Researcher: An arginine on one strand of the target lies against a phenylalanine and an aspartate of our nanobody. The target is the UPF0235 protein VDG1235_2232, from Verrucomicrobiota.

The target sequence: MPSSPTSQHILSVKVLPNASRSEIAGWLEDGSLKIRIQSPPQDGKANKALIAFLAKETGVSKNQISIARGETSRQKLIAFERLSSSQWQRLPRP

The starting nanobody (VHH): QVQLVETGGGLVQPGGSLRLSCTASGFPFKGYVMTWYRQAPGKQRELVAVIAGKDNFTNYTDSVRGRFTISRDNTKNMVYLQMNSLKPEDTAVYYCNVQPYDSWGQGTQVTVSS

Structure prediction before any mutation:
């Protein structure tokens, strides 16, 4: 049987580094998902940790996740490739 | 509750133009990422264009880049898709969507036919 349909998804996030653990901290009023990341604030390290965290939360490979915007900013747009509806729904809703 | 209403579809000849509109309500529109998707018969729904809420960053699927333009008007809670140089391959029902909500309208039919 073919798998569930997949598509590209875009997620707006606000990243807070230097957290005691990586976790989703809820939706902000501006439509961004607030995510605490257990990683130093240097963009390269926090970015890698963020991608790893989101891969685990959604059940996809890291290579399906990229930073479409905001590589050096705490405010980011994250692109997911080939994401099923069920994988997308593993993230909390607003 | 989230409501999205797409309008502006129609029948157009190849090379023609259409402007789609999406009226959004039920959520704090400003700030949210808005997207256009399309679904041709027998095909999966595919992302066409995205516009960020904060800095109006835009991006497009390759097949429409340079021909389609997404824009938004935060004072009217509207998203637009200007479609130029239309091709028969663009024939589909077009939907707007607000991420992260899983809410869809009825869509608007675009038919590009010689």
């Amino acid at each position: 049987m073919p798998s569930s349909p997949t598509s590209q998804h875009i997620l707006s996030v606000k990243v807070l580094p230097n957290a005691s653990r990586s976790e989703i901290a809820g939706w902000l009023e501006d439509g961004s998902l607030k995510i605490r990341i257990q990683s130093p604030p240097q963009d390269g390290k926090a970015n890698k940790a963020l991608i790893a965290f989101l891969a685990k939360e959604t059940g996809v490979s890291k290579n399906q996740i990229s930073i479409a915007r905001g590589e050096t900013s705490r405010q980011k747009l994250i692109a997911f490739e080939r994401l099923s509806s069920s994988q997308w729904q593993r993230l909390p809703r607003p | 509750q989230v409501q999205l209403v797409e309008t502006g579809g129609g029948l157009v000849q190849p090379g023609g133009s259409l402007r789609l509109s999406c009226t959004a309500s039920g959520f704090p529109f400003k700030g949210y990422v808005m997207t256009w998707y399309r679904q041709a018969p027998g095909k999966q729904r595919e992302l066409v264009a995205v516009i960020a809420g904060k800095d109006n960053f835009t991006n497009y699927t390759d097949s429409v880049r340079g021909r389609f333009t997404i824009s938004r008007d935060n004072t009217k809670n509207m998203v637009y898709l200007q479609m130029n140089s239309l091709k028969p391959e663009d024939t589909a029902v077009y939907y707007c969507n607000v991420q992260p909500y899983d809410s869809w309208g009825q869509g608007t039919q675009v038919t590009v036919s010689s």

How do the two meet?

Modeller: Every structure and outcome I describe is computed rather than measured. That arginine is the target's R69. From the binder's CDR2 loop, D55 forms a salt bridge with it, while F57 rests against both it and the target's L77. The binder's V33, V50 and Q99 gather around I10 on another target strand, and its framework residue Y37 hydrogen-bonds to the backbone of the target's Q8. In CDR3, P100 and Y101 lie against the target's last residue, P94.

Researcher: What does P28D do in the binder's CDR1?

Modeller: Predicted affinity is lower, so the starting design stays. The proline only grazes the target's E29, and the aspartate finds no lasting partner. A negative charge may be unwelcome so near the target's acidic E29 and D30.

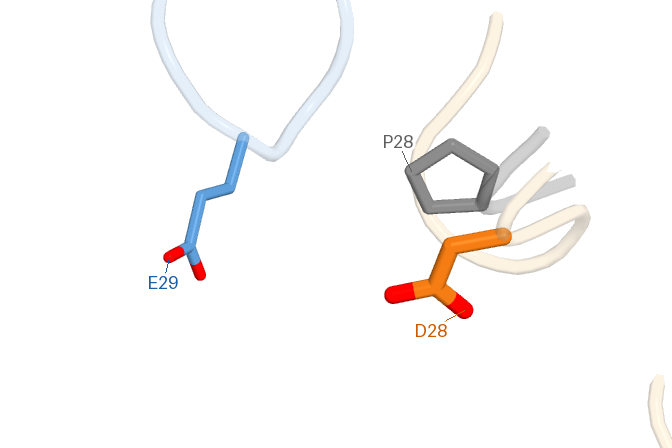
Binder mutation P28D near target E29, with the old side chain in gray, the new one in orange and target residues in blue. Dashes in these pictures mark polar contacts in a single prediction; the text goes by what most predictions agree on, which may be fewer bonds.

Researcher: And V50M, in CDR2?

Modeller: It is predicted to boost binding, and this variant becomes the best design so far. Methionine sits against the target's I10 just as valine does, while the binder's Q99 loses its hydrogen bond to the I10 backbone. The longer, flexible side chain may fit this hydrophobic spot better, but the contacts alone don't explain the gain.

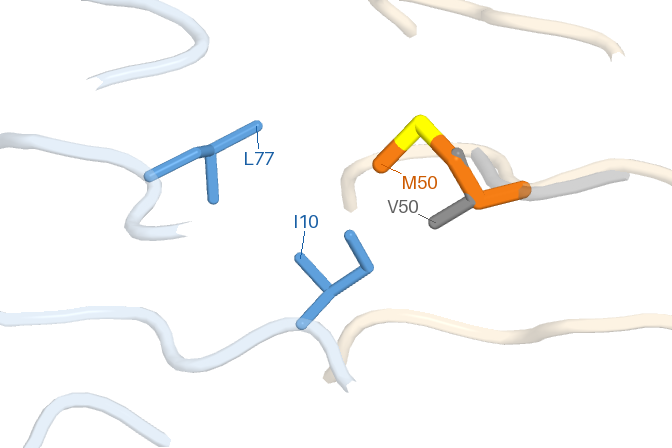
Binder mutation V50M with target I10 and L77.

Researcher: With M50 in place, how does Y32P in CDR1 fare?

Modeller: The modelled interaction gets weaker, and the mutation is dropped. Tyrosine lies against the target's D30 and G31, which proline hardly reaches. The binder also loses Q44's contact with target P5, K54's packing against target Q75 and D102's hydrogen bond to target Q89. Proline removes a broad ring and restricts the backbone, and either could contribute.

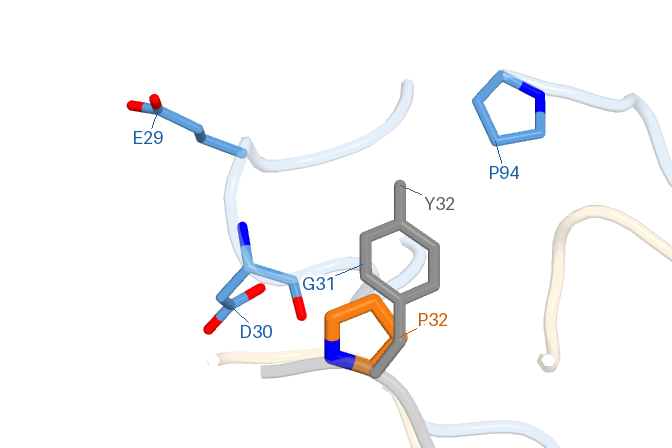
Binder mutation Y32P with target E29, D30, G31 and P94.

Researcher: What about F57L in CDR2?

Modeller: Predicted affinity is far lower, so F57 stays. Phenylalanine covers the target's R69 and L77, but the leucine variant cannot be placed reliably on the target, so its contacts are unknown. A flat aromatic ring can stack against arginine's charged group, which may be what leucine lacks.

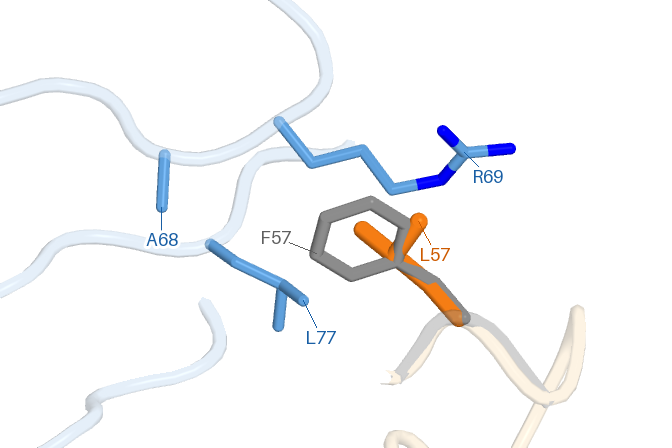
Binder mutation F57L, with the variant laid onto the earlier design's pose, beside target A68, R69 and L77.

Researcher: In CDR3, what happens with P100K?

Modeller: It is predicted to destabilize the complex severely and is not kept. Proline nestles against the target's W27 and P94, whereas the lysine variant has no trustworthy pose to inspect. My inference is that this largely nonpolar patch suits a compact ring better than a long, charged chain.

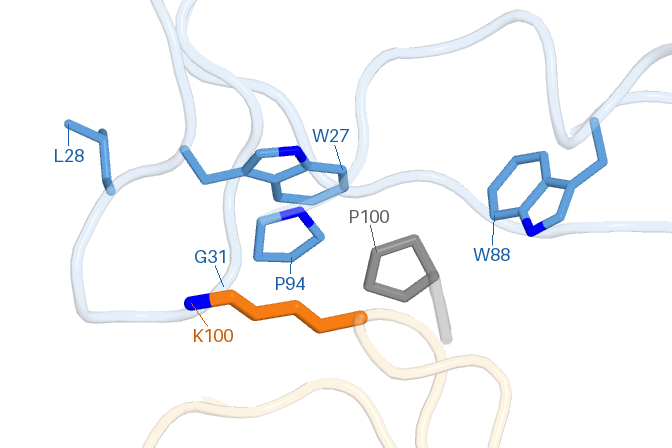
Binder mutation P100K with target W27, L28, G31, W88 and P94.

Researcher: How does D55S in CDR2 compare?

Modeller: It is expected to hurt a great deal, so aspartate remains. The salt bridge to the target's R69 gives way to a glancing touch from serine, and the binder's K54 stops leaning on target Q75. A short, neutral side chain apparently cannot replace the charge pairing.

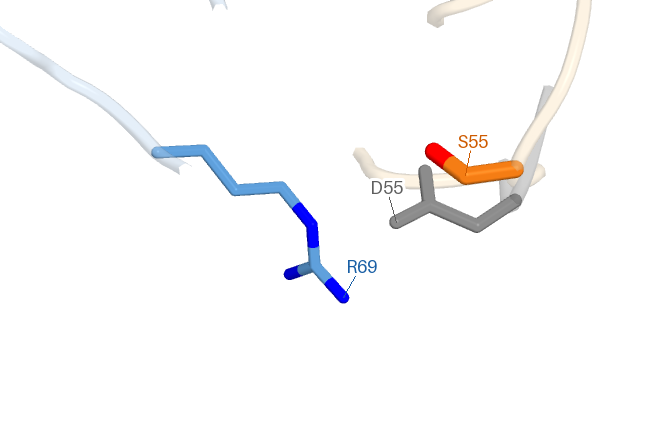
Binder mutation D55S with target R69.

Researcher: What does the binder mutation F57A do?

Modeller: The modelled interaction gets much weaker, and the variant is set aside. Alanine just brushes the target's R69 and misses L77, and the pose shifts. The binder's L47 gains a backbone hydrogen bond to target Q8, and M50 reaches L77. However, binder V33 leaves target I10, Q44 leaves target P5, and K54 loses its hydrogen bond to target Q75. The ring seems to help position the whole nanobody.

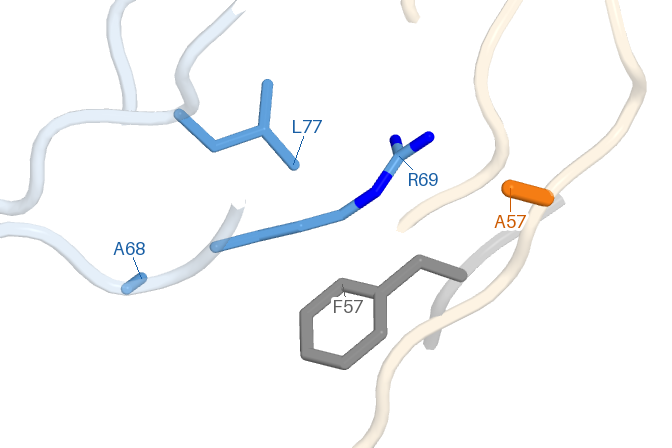
Binder mutation F57A with target A68, R69 and L77.

Researcher: And Y101S in CDR3?

Modeller: That is predicted to diminish binding, so Y101 is retained. Tyrosine rests against the target's P94, while serine only skims target W88. The binder's D102 gains packing against target Q89 and a salt bridge to target R93, but these apparently don't make up for the missing ring.

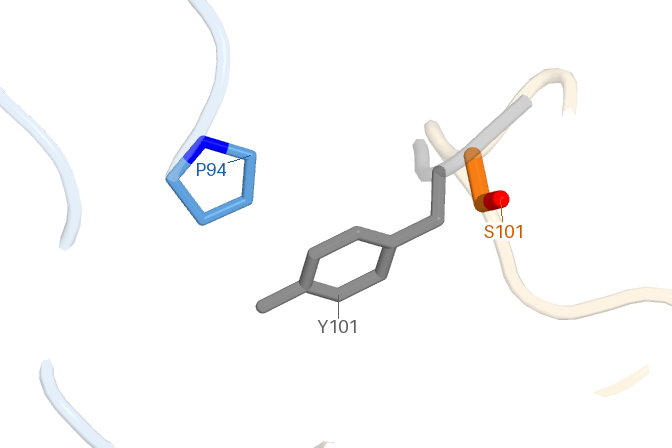
Binder mutation Y101S with target P94.

Researcher: The binder has its own G31, in CDR1. What comes of G31M?

Modeller: Predicted affinity is lower, and glycine stays. Methionine settles against the target's D30, which glycine scarcely meets. Binder R45 and M50 also gain contacts with target T6 and L77 respectively, though K54 loses its hydrogen bond to target Q75. Added contact need not be favorable: a greasy side chain is probably a poor partner for aspartate, or the loop may need glycine's flexibility.

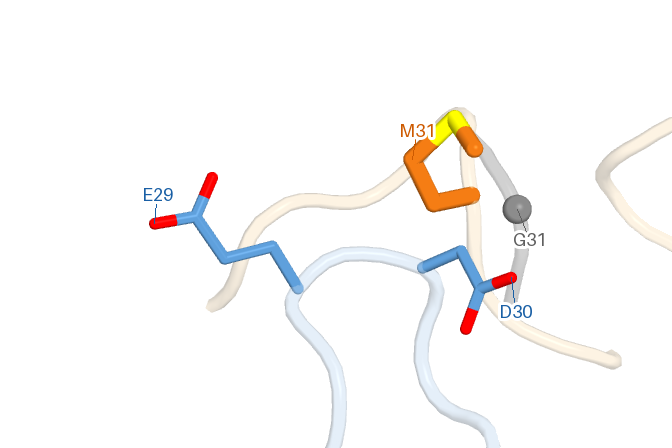
Binder mutation G31M with target E29 and D30.

Researcher: What is the prediction for F57K in the binder?

Modeller: It is predicted to destabilize the complex greatly and is discarded. Lysine holds neither of the ring's target partners, R69 and L77, plausibly in part because it brings a positive charge toward arginine. The nanobody shifts, and its Y37 swaps a hydrogen bond to the backbone of target Q8 for one to the backbone of I10. As with alanine, binder L47 and M50 gain contacts while V33 and Q44 lose theirs.

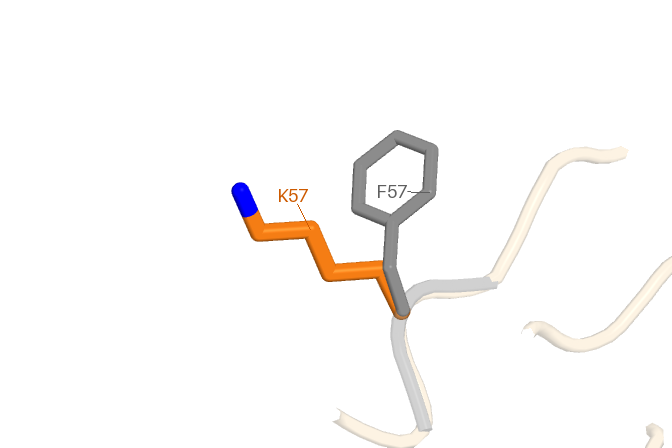
Binder mutation F57K, with the old binder laid onto the new pose and no target residue close enough to be drawn.

Researcher: How about Q99S in CDR3?

Modeller: It is expected to help, and it joins V50M in the best design so far. In the M50 design, glutamine leans on the target's I10 without bonding to its backbone. Serine restores that hydrogen bond, and the binder's Q44 gains one to target T6. The shorter side chain probably puts its polar group at a better distance from the strand.

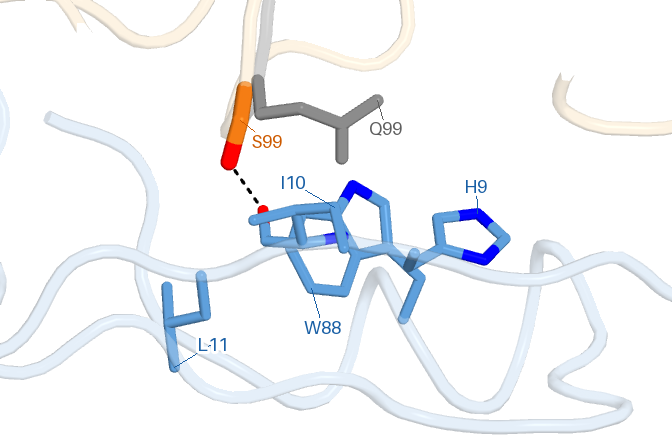
Binder mutation Q99S with target H9, I10, L11 and W88.

Researcher: On that design, what does A52W in CDR2 do?

Modeller: Predicted affinity is higher, so W52 is carried forward too. Alanine hardly reaches the target's L77, whereas tryptophan spreads across R69, Q75, K76 and L77. The binder's D55 now also presses against R69. Hydrogen bonds are lost from binder K54 to target S32, from the P100 backbone to target W88, and from D102 to target S85. Filling the space over these strands with a large ring seems to outweigh them.

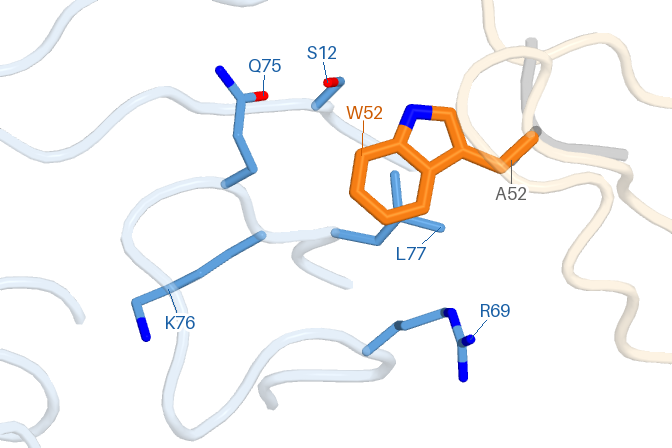
Binder mutation A52W with target S12, R69, Q75, K76 and L77.

Researcher: And F57L, now that the binder has S99 and W52?

Modeller: It is predicted to diminish binding relative to the best design so far, and F57 stays. Leucine keeps contact with the target's R69 but not L77. Binder M50 reaches L77 instead, and D55 loses its packing against R69. The penalty is milder than before, perhaps because W52 covers the same patch, though the design also differs at position 99.

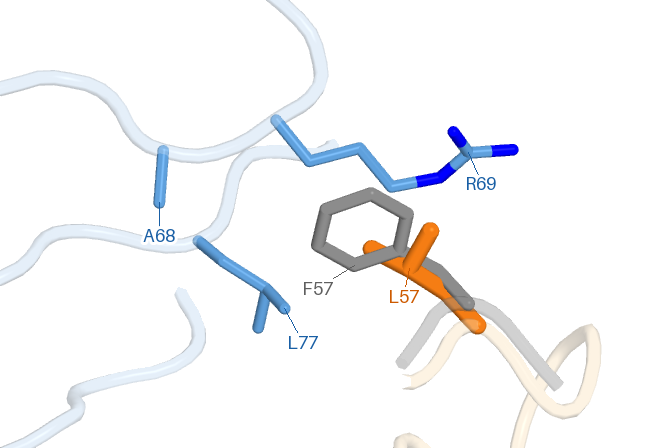
Binder mutation F57L with target A68, R69 and L77.

Researcher: What happens with D55P in the same loop?

Modeller: The modelled interaction gets weaker, so the mutation is left out. Aspartate both touches the target's R69 and pairs with its charge, while proline makes no consistent contact. Binder M50 picks up target L77, but K54 comes away from target Q75. As with serine, losing the salt bridge is the likely cause.

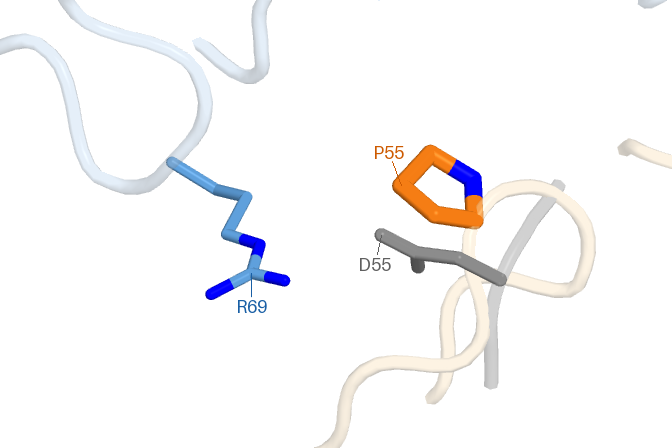
Binder mutation D55P with target R69.

Researcher: How does the binder take F57H?

Modeller: Predicted affinity is about the same, and the best design so far keeps phenylalanine. Histidine lies against the target's R69 and hydrogen-bonds to it, but gives up L77. Binder M50 also loses its contact with target I10, and D55 its packing against R69. Of the replacements at this position, only histidine is aromatic and only histidine holds level, which suggests that a flat ring beside the arginine matters.

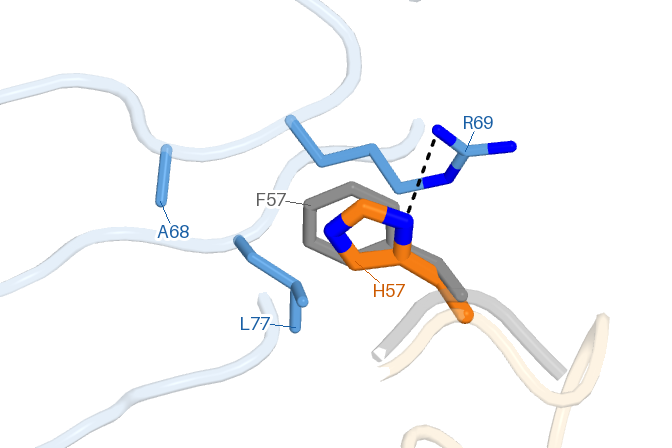
Binder mutation F57H with target A68, R69 and L77.

Researcher: And Y32H in CDR1?

Modeller: The modelled interaction is essentially unchanged, so Y32 remains. Histidine covers the target's D30 and G31 as tyrosine does, and adds a hydrogen bond to the G31 backbone with no clear benefit. Set beside the proline variant, this suggests that covering that surface is the position's main job.

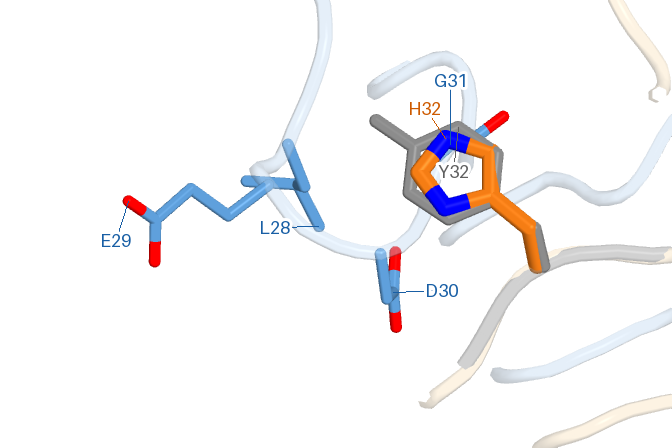
Binder mutation Y32H with target L28, E29, D30 and G31.

Researcher: What does K54P do in CDR2?

Modeller: It is expected to hurt, and lysine is kept. Lysine lies along the target's Q75, while proline has no stable partner. Binder R45 gains a backbone hydrogen bond to target S7, and W52 reaches target S12. Meanwhile, Q44 loses its bond to the backbone of target T6, and D55 its packing against target R69. The lost reach or an altered loop shape could be responsible.

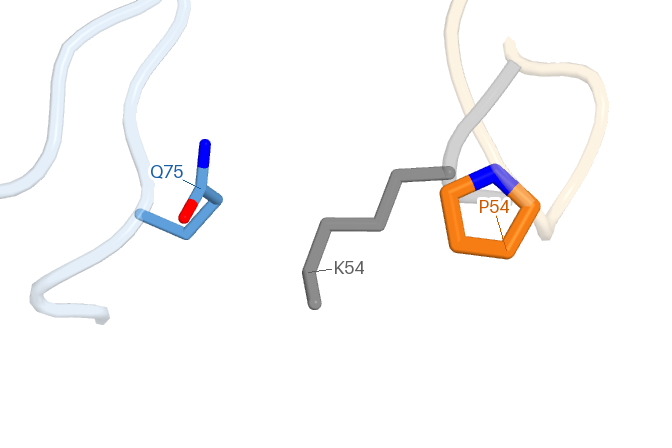
Binder mutation K54P with target Q75.

Researcher: Which design comes out best overall?

Modeller: The one carrying V50M, Q99S and A52W. Its predicted affinity is far higher than that of the starting design, and its interface is modelled with confidence.

Its sequence: QVQLVETGGGLVQPGGSLRLSCTASGFPFKGYVMTWYRQAPGKQRELVAMIWGKDNFTNYTDSVRGRFTISRDNTKNMVYLQMNSLKPEDTAVYYCNVSPYDSWGQGTQVTVSS

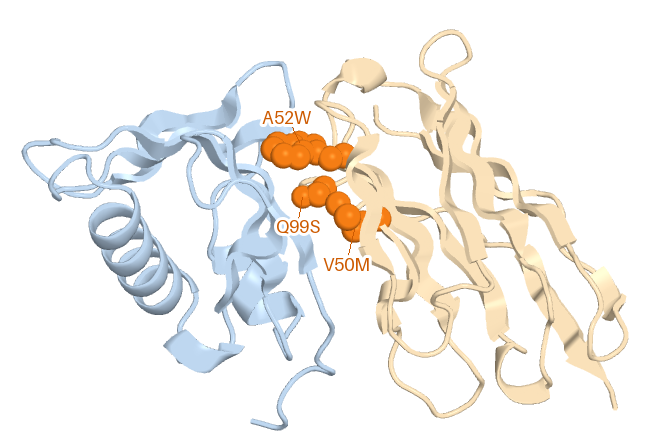
The whole final complex, with the target in pale blue, the binder in pale orange and the side chains that differ from the start as orange spheres.

Researcher: So what does this target want from a binder?

Modeller: Around the target's R69 and L77, the predictions favor aromatic rings and a complementary charge from CDR2: tryptophan at 52, aspartate at 55 and phenylalanine at 57, where histidine does about as well in the W52 design. Lysine at binder position 54 supplies the reach to target Q75.

Along the target strand bearing I10, they favor methionine over valine at binder position 50, and at 99 a small serine that hydrogen-bonds to the backbone. The binder's V33, Y37, Q44 and L47 also line this strand and the loop before it, though no variant tests them. Elsewhere, they favor keeping binder P100 against target W27 and P94, Y101 against P94, and tyrosine or histidine at 32 over target D30 and G31.

In the binder, they disfavor leucine, alanine or lysine at 57, losing the acid at 55, lysine at 100, serine at 101, proline at 32 or 54, and aspartate at 28 or methionine at 31 beside the target's acidic loop.